# Reading a minibinder interface on a bacterial Ig domain

The target is a bacterial Ig domain-containing protein from Rathayibacter, possibly shown here as just one domain.

Target sequence: MLDTDGRLLPDAAGTAEPGATVLLVDAADDRRYGAATADATGRWTATALPLPLGRTTVLARSASGASAPASVDLRAPTLIAPDSASAGDVRVLVLADSDADGLELLVDGEPVQALAPGAPVLTTTIDLPAGTHVVGVRYSAPGGRVGAIATSAVTVE

The binder, a 94-residue miniprotein, starts as: SEDRLITYRIVLRRSDSDDERRFKMVRDDDLFKGRGSRDEERARKIAKAISALADINDIDPKEYSEVLIYREDDEDERVLFRIDEDGELTLAEL

This is the structural model for those sequences.
Amino acid sequence: MLDTDGRLLPDAAGTAEPGATVLLVDAADDRRYGAATADATGRWTATALPLPLGRTTVLARSASGASAPASVDLRAPTLIAPDSASAGDVRVLVLADSDADGLELLVDGEPVQALAPGAPVLTTTIDLPAGTHVVGVRYSAPGGRVGAIATSAVTVE
Amino acid sequence: SEDRLITYRIVLRRSDSDDERRFKMVRDDDLFKGRGSRDEERARKIAKAISALADINDIDPKEYSEVLIYREDDEDERVLFRIDEDGELTLAEL
Repeated sequence: MLDTDGRLLPDAAGTAEPGATVLLVDAADDRRYGAATADATGRWTATALPLPLGRTTVLARSASGASAPASVDLRAPTLIAPDSASAGDVRVLVLADSDADGLELLVDGEPVQALAPGAPVLTTTIDLPAGTHVVGVRYSAPGGRVGAIATSAVTVE
Repeated sequence: SEDRLITYRIVLRRSDSDDERRFKMVRDDDLFKGRGSRDEERARKIAKAISALADINDIDPKEYSEVLIYREDDEDERVLFRIDEDGELTLAEL
């Protein structure tokens, strides 16, 4: 079973024989997204499966068989950023679902700011030193859950 | 397995000068491959985003003549908005 609202990288959980290896794979081409081992009670979990954006169908496979397929349509927020900006003046816009739990703005792979969903267009300004930076945005949720990142390069002069 | 992130360029041109402002928009779907009522809704959302973009950059939307949006990897696939006397963005054809 996959646990996601289509904005977050899914968690997965299920049952198998105690000690069994469970592979989480693409139903279409067997590409591996993760693995888990069932504990002494036969329970297994995997977190934050690295699915691509778009529709993916996932199976949990073990020696004893495969699960029913589960599908996810994974989405990212829309990012609008300038090609170039002055230091202290990088102005960005984010278009996101108003009912999401949260959003994070990233610079060069590091979270730098939380944004509150709600308004149809969210705006913020970032203070960055001169150079080329990668600005990103992703959905977020309690428990450290995150989604896929939309990124754009910005040259700060 | 599929990379759905698409980069668009946004070009805002002022009506009273040769000045233009350039931005990138990164989305997880194809802006130009909608149908029916989704096309109108997408246009309204983009117009709101363009208005907000102008506002955050201290640009009066009434001072623009054109807003051009096109895919970075396919410059022939594009959308033009025209700005009327009241500053309202309307979808145009190229």

The site centres on the target strand from T78 to P82, which pairs with the binder's second strand. Beside it, target R91, L93, L95, V121 and T123 face a binder helix, while target L53 and A150 meet the binder's N-terminal loop.

All structures and outcomes here are computed, so even plausible effects on binding remain unmeasured predictions. Each design alters the parent, meaning the best design so far, and changes always refer to binder residues.

## The paired strand and nearby loops

Design 1. Binder R4 rests against target L53, F23 against A81 and P82, and M25 against T78 and I80. What does R4G+F23L+M25Q do?

Result: A large predicted loss, and the parent stays. No reliable bound arrangement emerges. Shrinking F23 and making M25 polar may strip nonpolar cover from the target strand, but the three changes cannot be separated.

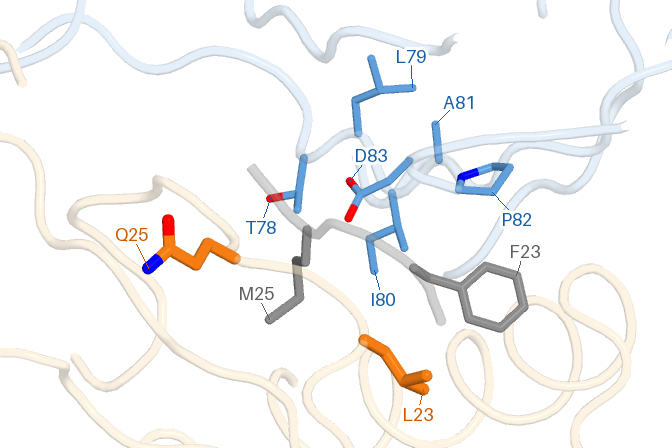
F23L and M25Q beside target T78 to D83, with old side chains gray, new ones orange and target residues blue. The close-ups each come from a single predicted structure, whose polar contacts are dashed; a bond that most other predictions lack is treated as absent in the text.

Design 2. Binder D3 has no lasting contact with the target. How does D3N compare?

Result: Predicted binding is about the same, so the parent is kept. N3 only grazes target L53 and G54, and binder R22 gains a backbone hydrogen bond with target D83. The charge at this peripheral position seems unimportant.

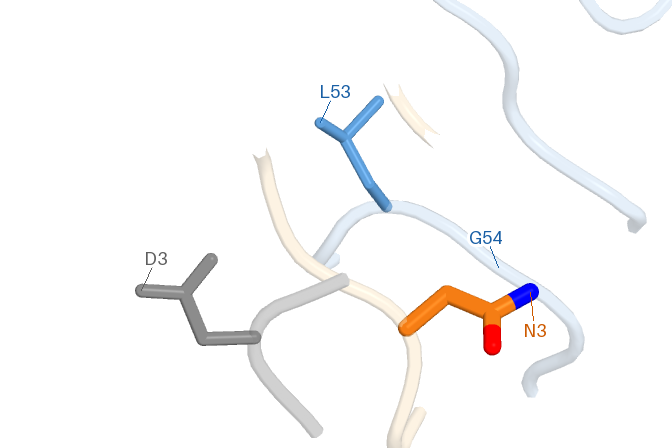
D3N near target L53 and G54, with the old binder overlaid on the new pose.

Design 3. Binder D28 touches target R75 and hydrogen-bonds to the backbone of A76. What follows from D28P?

Result: The change is predicted to be harmless, with no gain, and is not kept. P28 still touches R75 but lacks the hydrogen bond. Binder L5 loses its contacts and K24 leaves target D83, while R22 bonds to the D83 backbone and V26 reaches target A150. These shifts may offset one another.

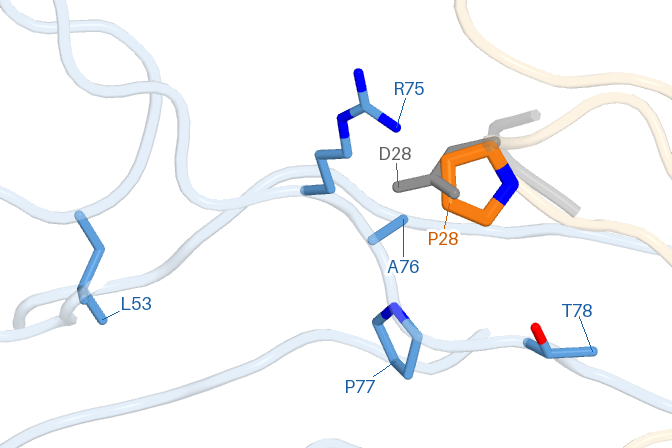
D28P beside target R75, A76 and P77.

## The helix and the strand beside it

Design 4. Binder I56 lies against target R91 and T123, with its backbone hydrogen-bonded to R91. How does I56F fare?

Result: A predicted gain, making this the new parent. F56 keeps those contacts and adds target L93 and T124. Its broad ring probably covers this patch, including the hydrocarbon stem of R91, better than isoleucine does.

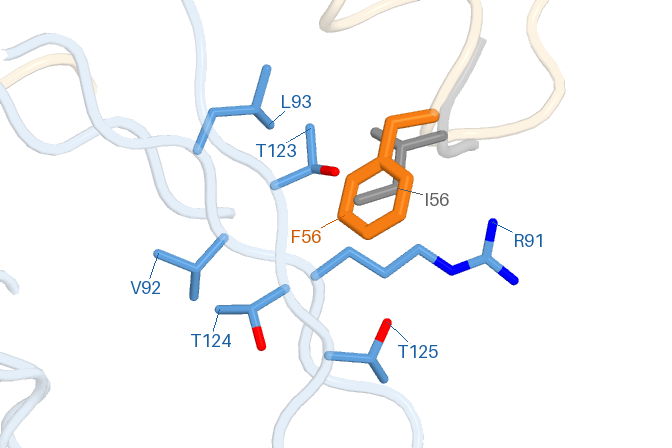
I56F among target R91, L93, T123 and T124.

Design 5. Binder F23 and M25 cover the target strand, and F56 covers the patch around target R91 and T123. What about F23D+M25Q+F56Q?

Result: Predicted binding is far weaker, and the parent stands. The model cannot place the binder with confidence. Three hydrophobic side chains become polar together, which probably removes much of the reward for burying the interface.

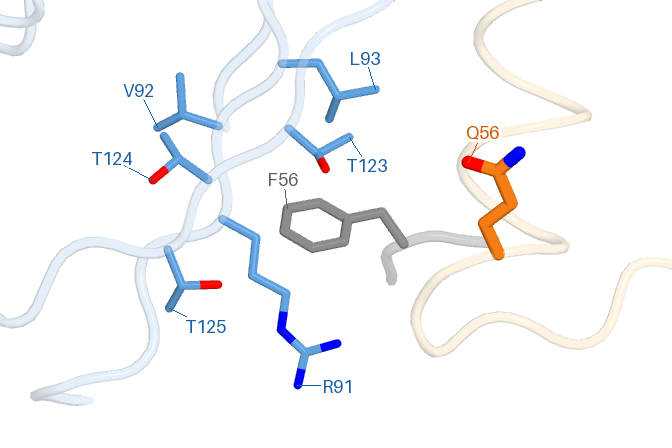
F56Q near target R91, L93 and T123, with the variant overlaid on the earlier pose.

Design 6. Binder K24 pairs its backbone with target A81 and touches D83, M25 meets T78 and I80, and F56 spans R91, L93, T123 and T124. What does K24Y+M25K+F56Y bring?

Result: It underperforms badly in silico and is dropped. Y24 and K25 merely brush the target strand, and Y56 retains only R91. Binder R42 replaces R27 at target T78, and A49 moves from target L95 to V121. The binder appears to slip, perhaps because lysine suits the nonpolar I80 poorly, though any of the changes could contribute.

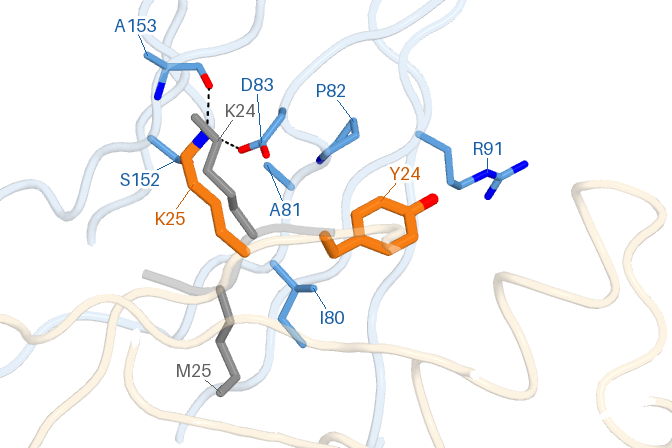
K24Y and M25K beside target I80, A81, P82 and D83.

Design 7. Binder L5 touches target L53 and A150, F23 lies over A81 and P82, and D58 forms a salt bridge with R91. What is the effect of L5V+F23Y+D58N?

Result: The set is predicted to be very harmful, so the parent remains. V5 keeps only L53, Y23 retains the old ring's contacts, and N58 hardly reaches R91. Binder R22 engages target D83. The lost salt bridge is a plausible cause, as is the added hydroxyl at position 23, but neither is isolated.

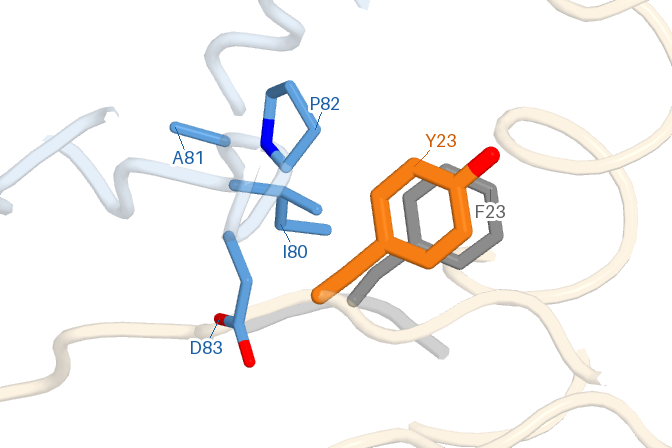
F23Y beside target I80, A81, P82 and D83.

Design 8. Binder F56 contacts target R91, L93, T123 and T124. How does F56L compare?

Result: This is expected to be a weaker binder, and phenylalanine stays. L56 keeps R91, including the backbone bond, and T123. It gains V92 but loses L93 and T124, while binder A52 parts from target V121. Hydrophobic character alone seems insufficient here.

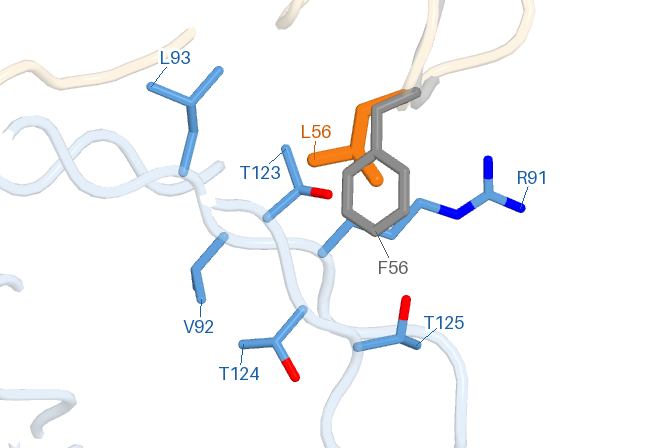
F56L among target R91, V92, L93, T123 and T124.

Design 9. Binder A49 touches target L95, while F23 and M25 sit along the target strand. What happens with F23D+M25N+A49F?

Result: The predicted loss is large, leaving the parent in place. No dependable pose is found. Polar replacements at 23 and 25 resemble design 5 and could explain this, so little can be inferred about a ring at 49.

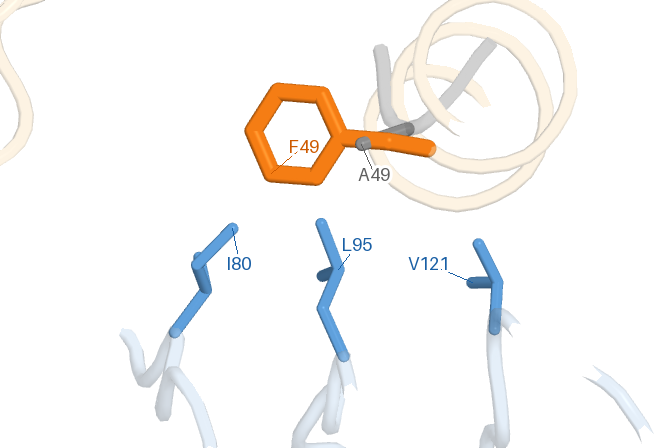
A49F near target I80, L95 and V121.

Design 10. Binder R9 forms a salt bridge with target D83, A49 touches L95, and A52 touches V121. What does R9L+A49I+A52I do?

Result: It outperforms the parent in silico and takes its place. I49 and I52 keep the same partners, perhaps filling the space beside them more fully. L9 scarcely meets D83, but binder R22 takes over the salt bridge and adds a backbone hydrogen bond. The credit belongs to the three changes together.

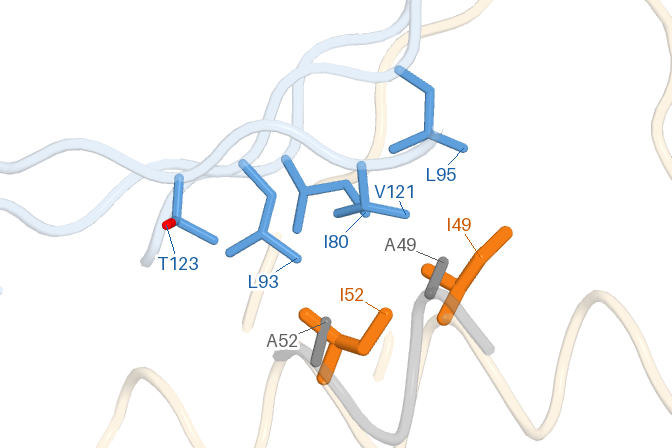
A49I and A52I facing target L93, L95 and V121.

Design 11. Binder N57 leans against target R91. What does N57Q change?

Result: Predicted binding is essentially unchanged, and the parent is retained. The longer Q57 keeps that contact and hydrogen-bonds to the R91 backbone, while binder R4 gains a salt bridge with target D73. Polar contacts may add little when they must compete with water.

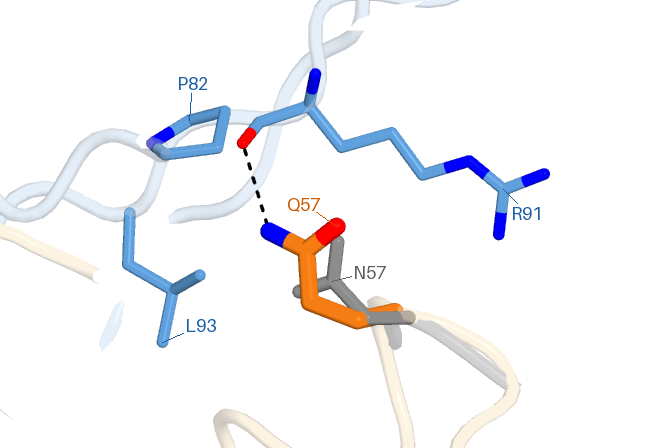
N57Q near target P82, R91 and L93.

Design 12. Binder I10 just brushes target I80, R22 holds D83 through backbone and salt bridge, and I52 touches V121. How does I10T+R22E+I52S fare?

Result: It is expected to be a far weaker binder and is discarded. The complex has no trustworthy pose. E22 would put a negative charge beside target D83, making repulsion a reasonable suspect, although the other changes also remove hydrophobic bulk.

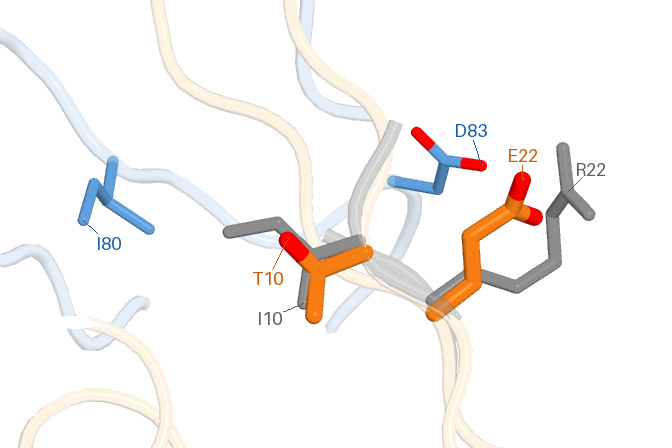
R22E and I10T near target I80 and D83, with the variant overlaid on the earlier pose.

## The helix and the N-terminal loop

Design 13. Binder E2 grazes target L53, E41 has no steady target partner, and I52 meets V121. What comes of E2S+E41R+I52E?

Result: The set is predicted to be neutral and is not carried forward. S2 still grazes L53, R41 finds no steady partner, and E52 still contacts V121. Glutamate may lay its hydrocarbon stem on the valine while leaving its charge in water. This suggests that position 52 need not be hydrophobic.

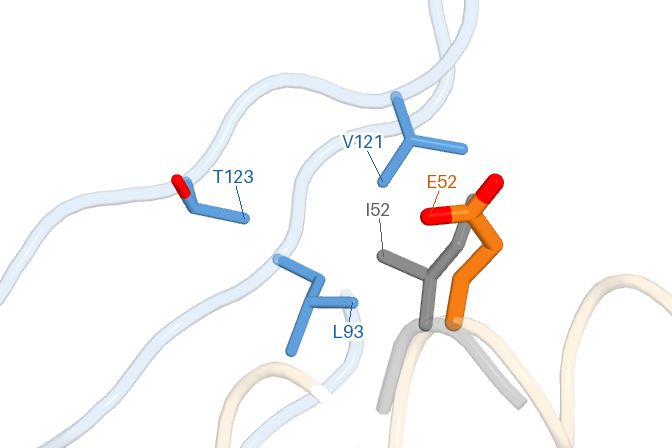
I52E near target L93, V121 and T123.

Design 14. Binder L5 rests on target L53 and A150. What does L5A do?

Result: There is no appreciable predicted gain or loss, so the parent continues. A5 only skims L53 and loses A150. These contacts seem dispensable, which makes L5V a less likely cause of the loss in design 7.

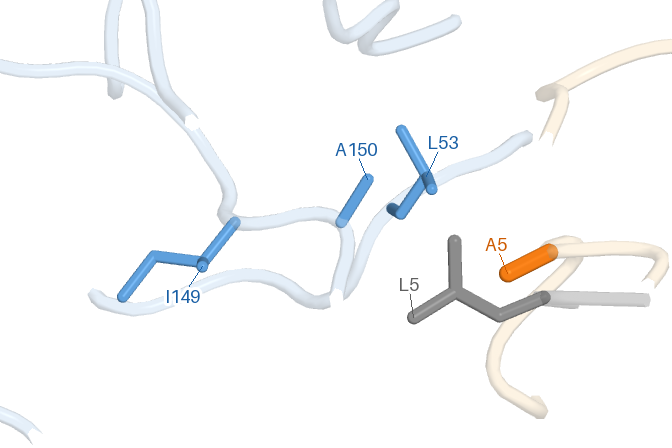
L5A near target L53, I149 and A150.

Design 15. In the current parent, binder F56 contacts target R91, T123 and T124 and hydrogen-bonds to R91 through its backbone. How does F56M compare?

Result: Predicted binding is weaker, and the change is rejected. M56 keeps those contacts and adds V92 and L93, while binder I52 also reaches L93. The contacts do not explain the loss. A rigid ring may simply cost less to hold in place than flexible methionine.

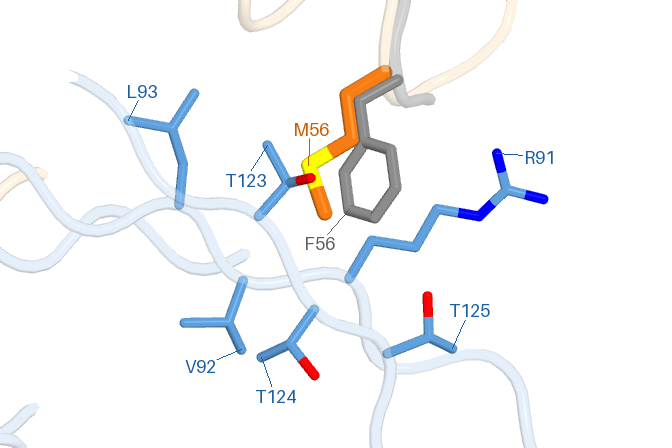
F56M among target R91, V92, L93, T123 and T124.

## The whole interface

The best design is design 10, which carries R9L+A49I+A52I+I56F. It outperforms the starting design in silico, with a confidently modelled interface.

Final sequence: SEDRLITYLIVLRRSDSDDERRFKMVRDDDLFKGRGSRDEERARKIAKIISILADFNDIDPKEYSEVLIYREDDEDERVLFRIDEDGELTLAEL

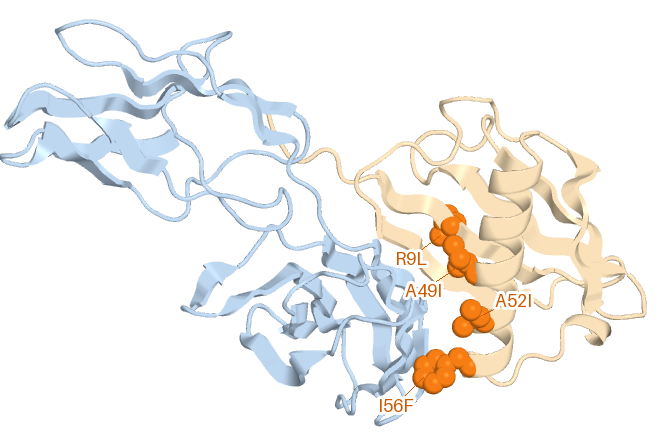
The final complex, with the target pale blue, the binder pale orange and side chains that differ from the start as orange spheres.

The predictions favor a binder strand whose backbone at 22, 24 and 26 pairs with target D83, A81 and L79, with hydrophobic F23 and M25 covering the target strand. Every design altering either residue shows a large predicted loss, although neither is changed alone.

On the helix, the clearest preference is phenylalanine at 56, which is favored over isoleucine, leucine and methionine against target R91 and T123. Binder L53 covers target I80 and L93 but is untested. Isoleucines at 49 and 52 are favored as a set with R9L, though 52 also accepts glutamate in one combination. Binder positions 3, 5, 28 and 57 tolerate the single changes tried.

Opposite charges flank this core, with binder R22 at target D83 and binder D58 at target R91. The combined changes suggest keeping both, and avoiding an acid facing D83 or polar side chains at 23 and 25.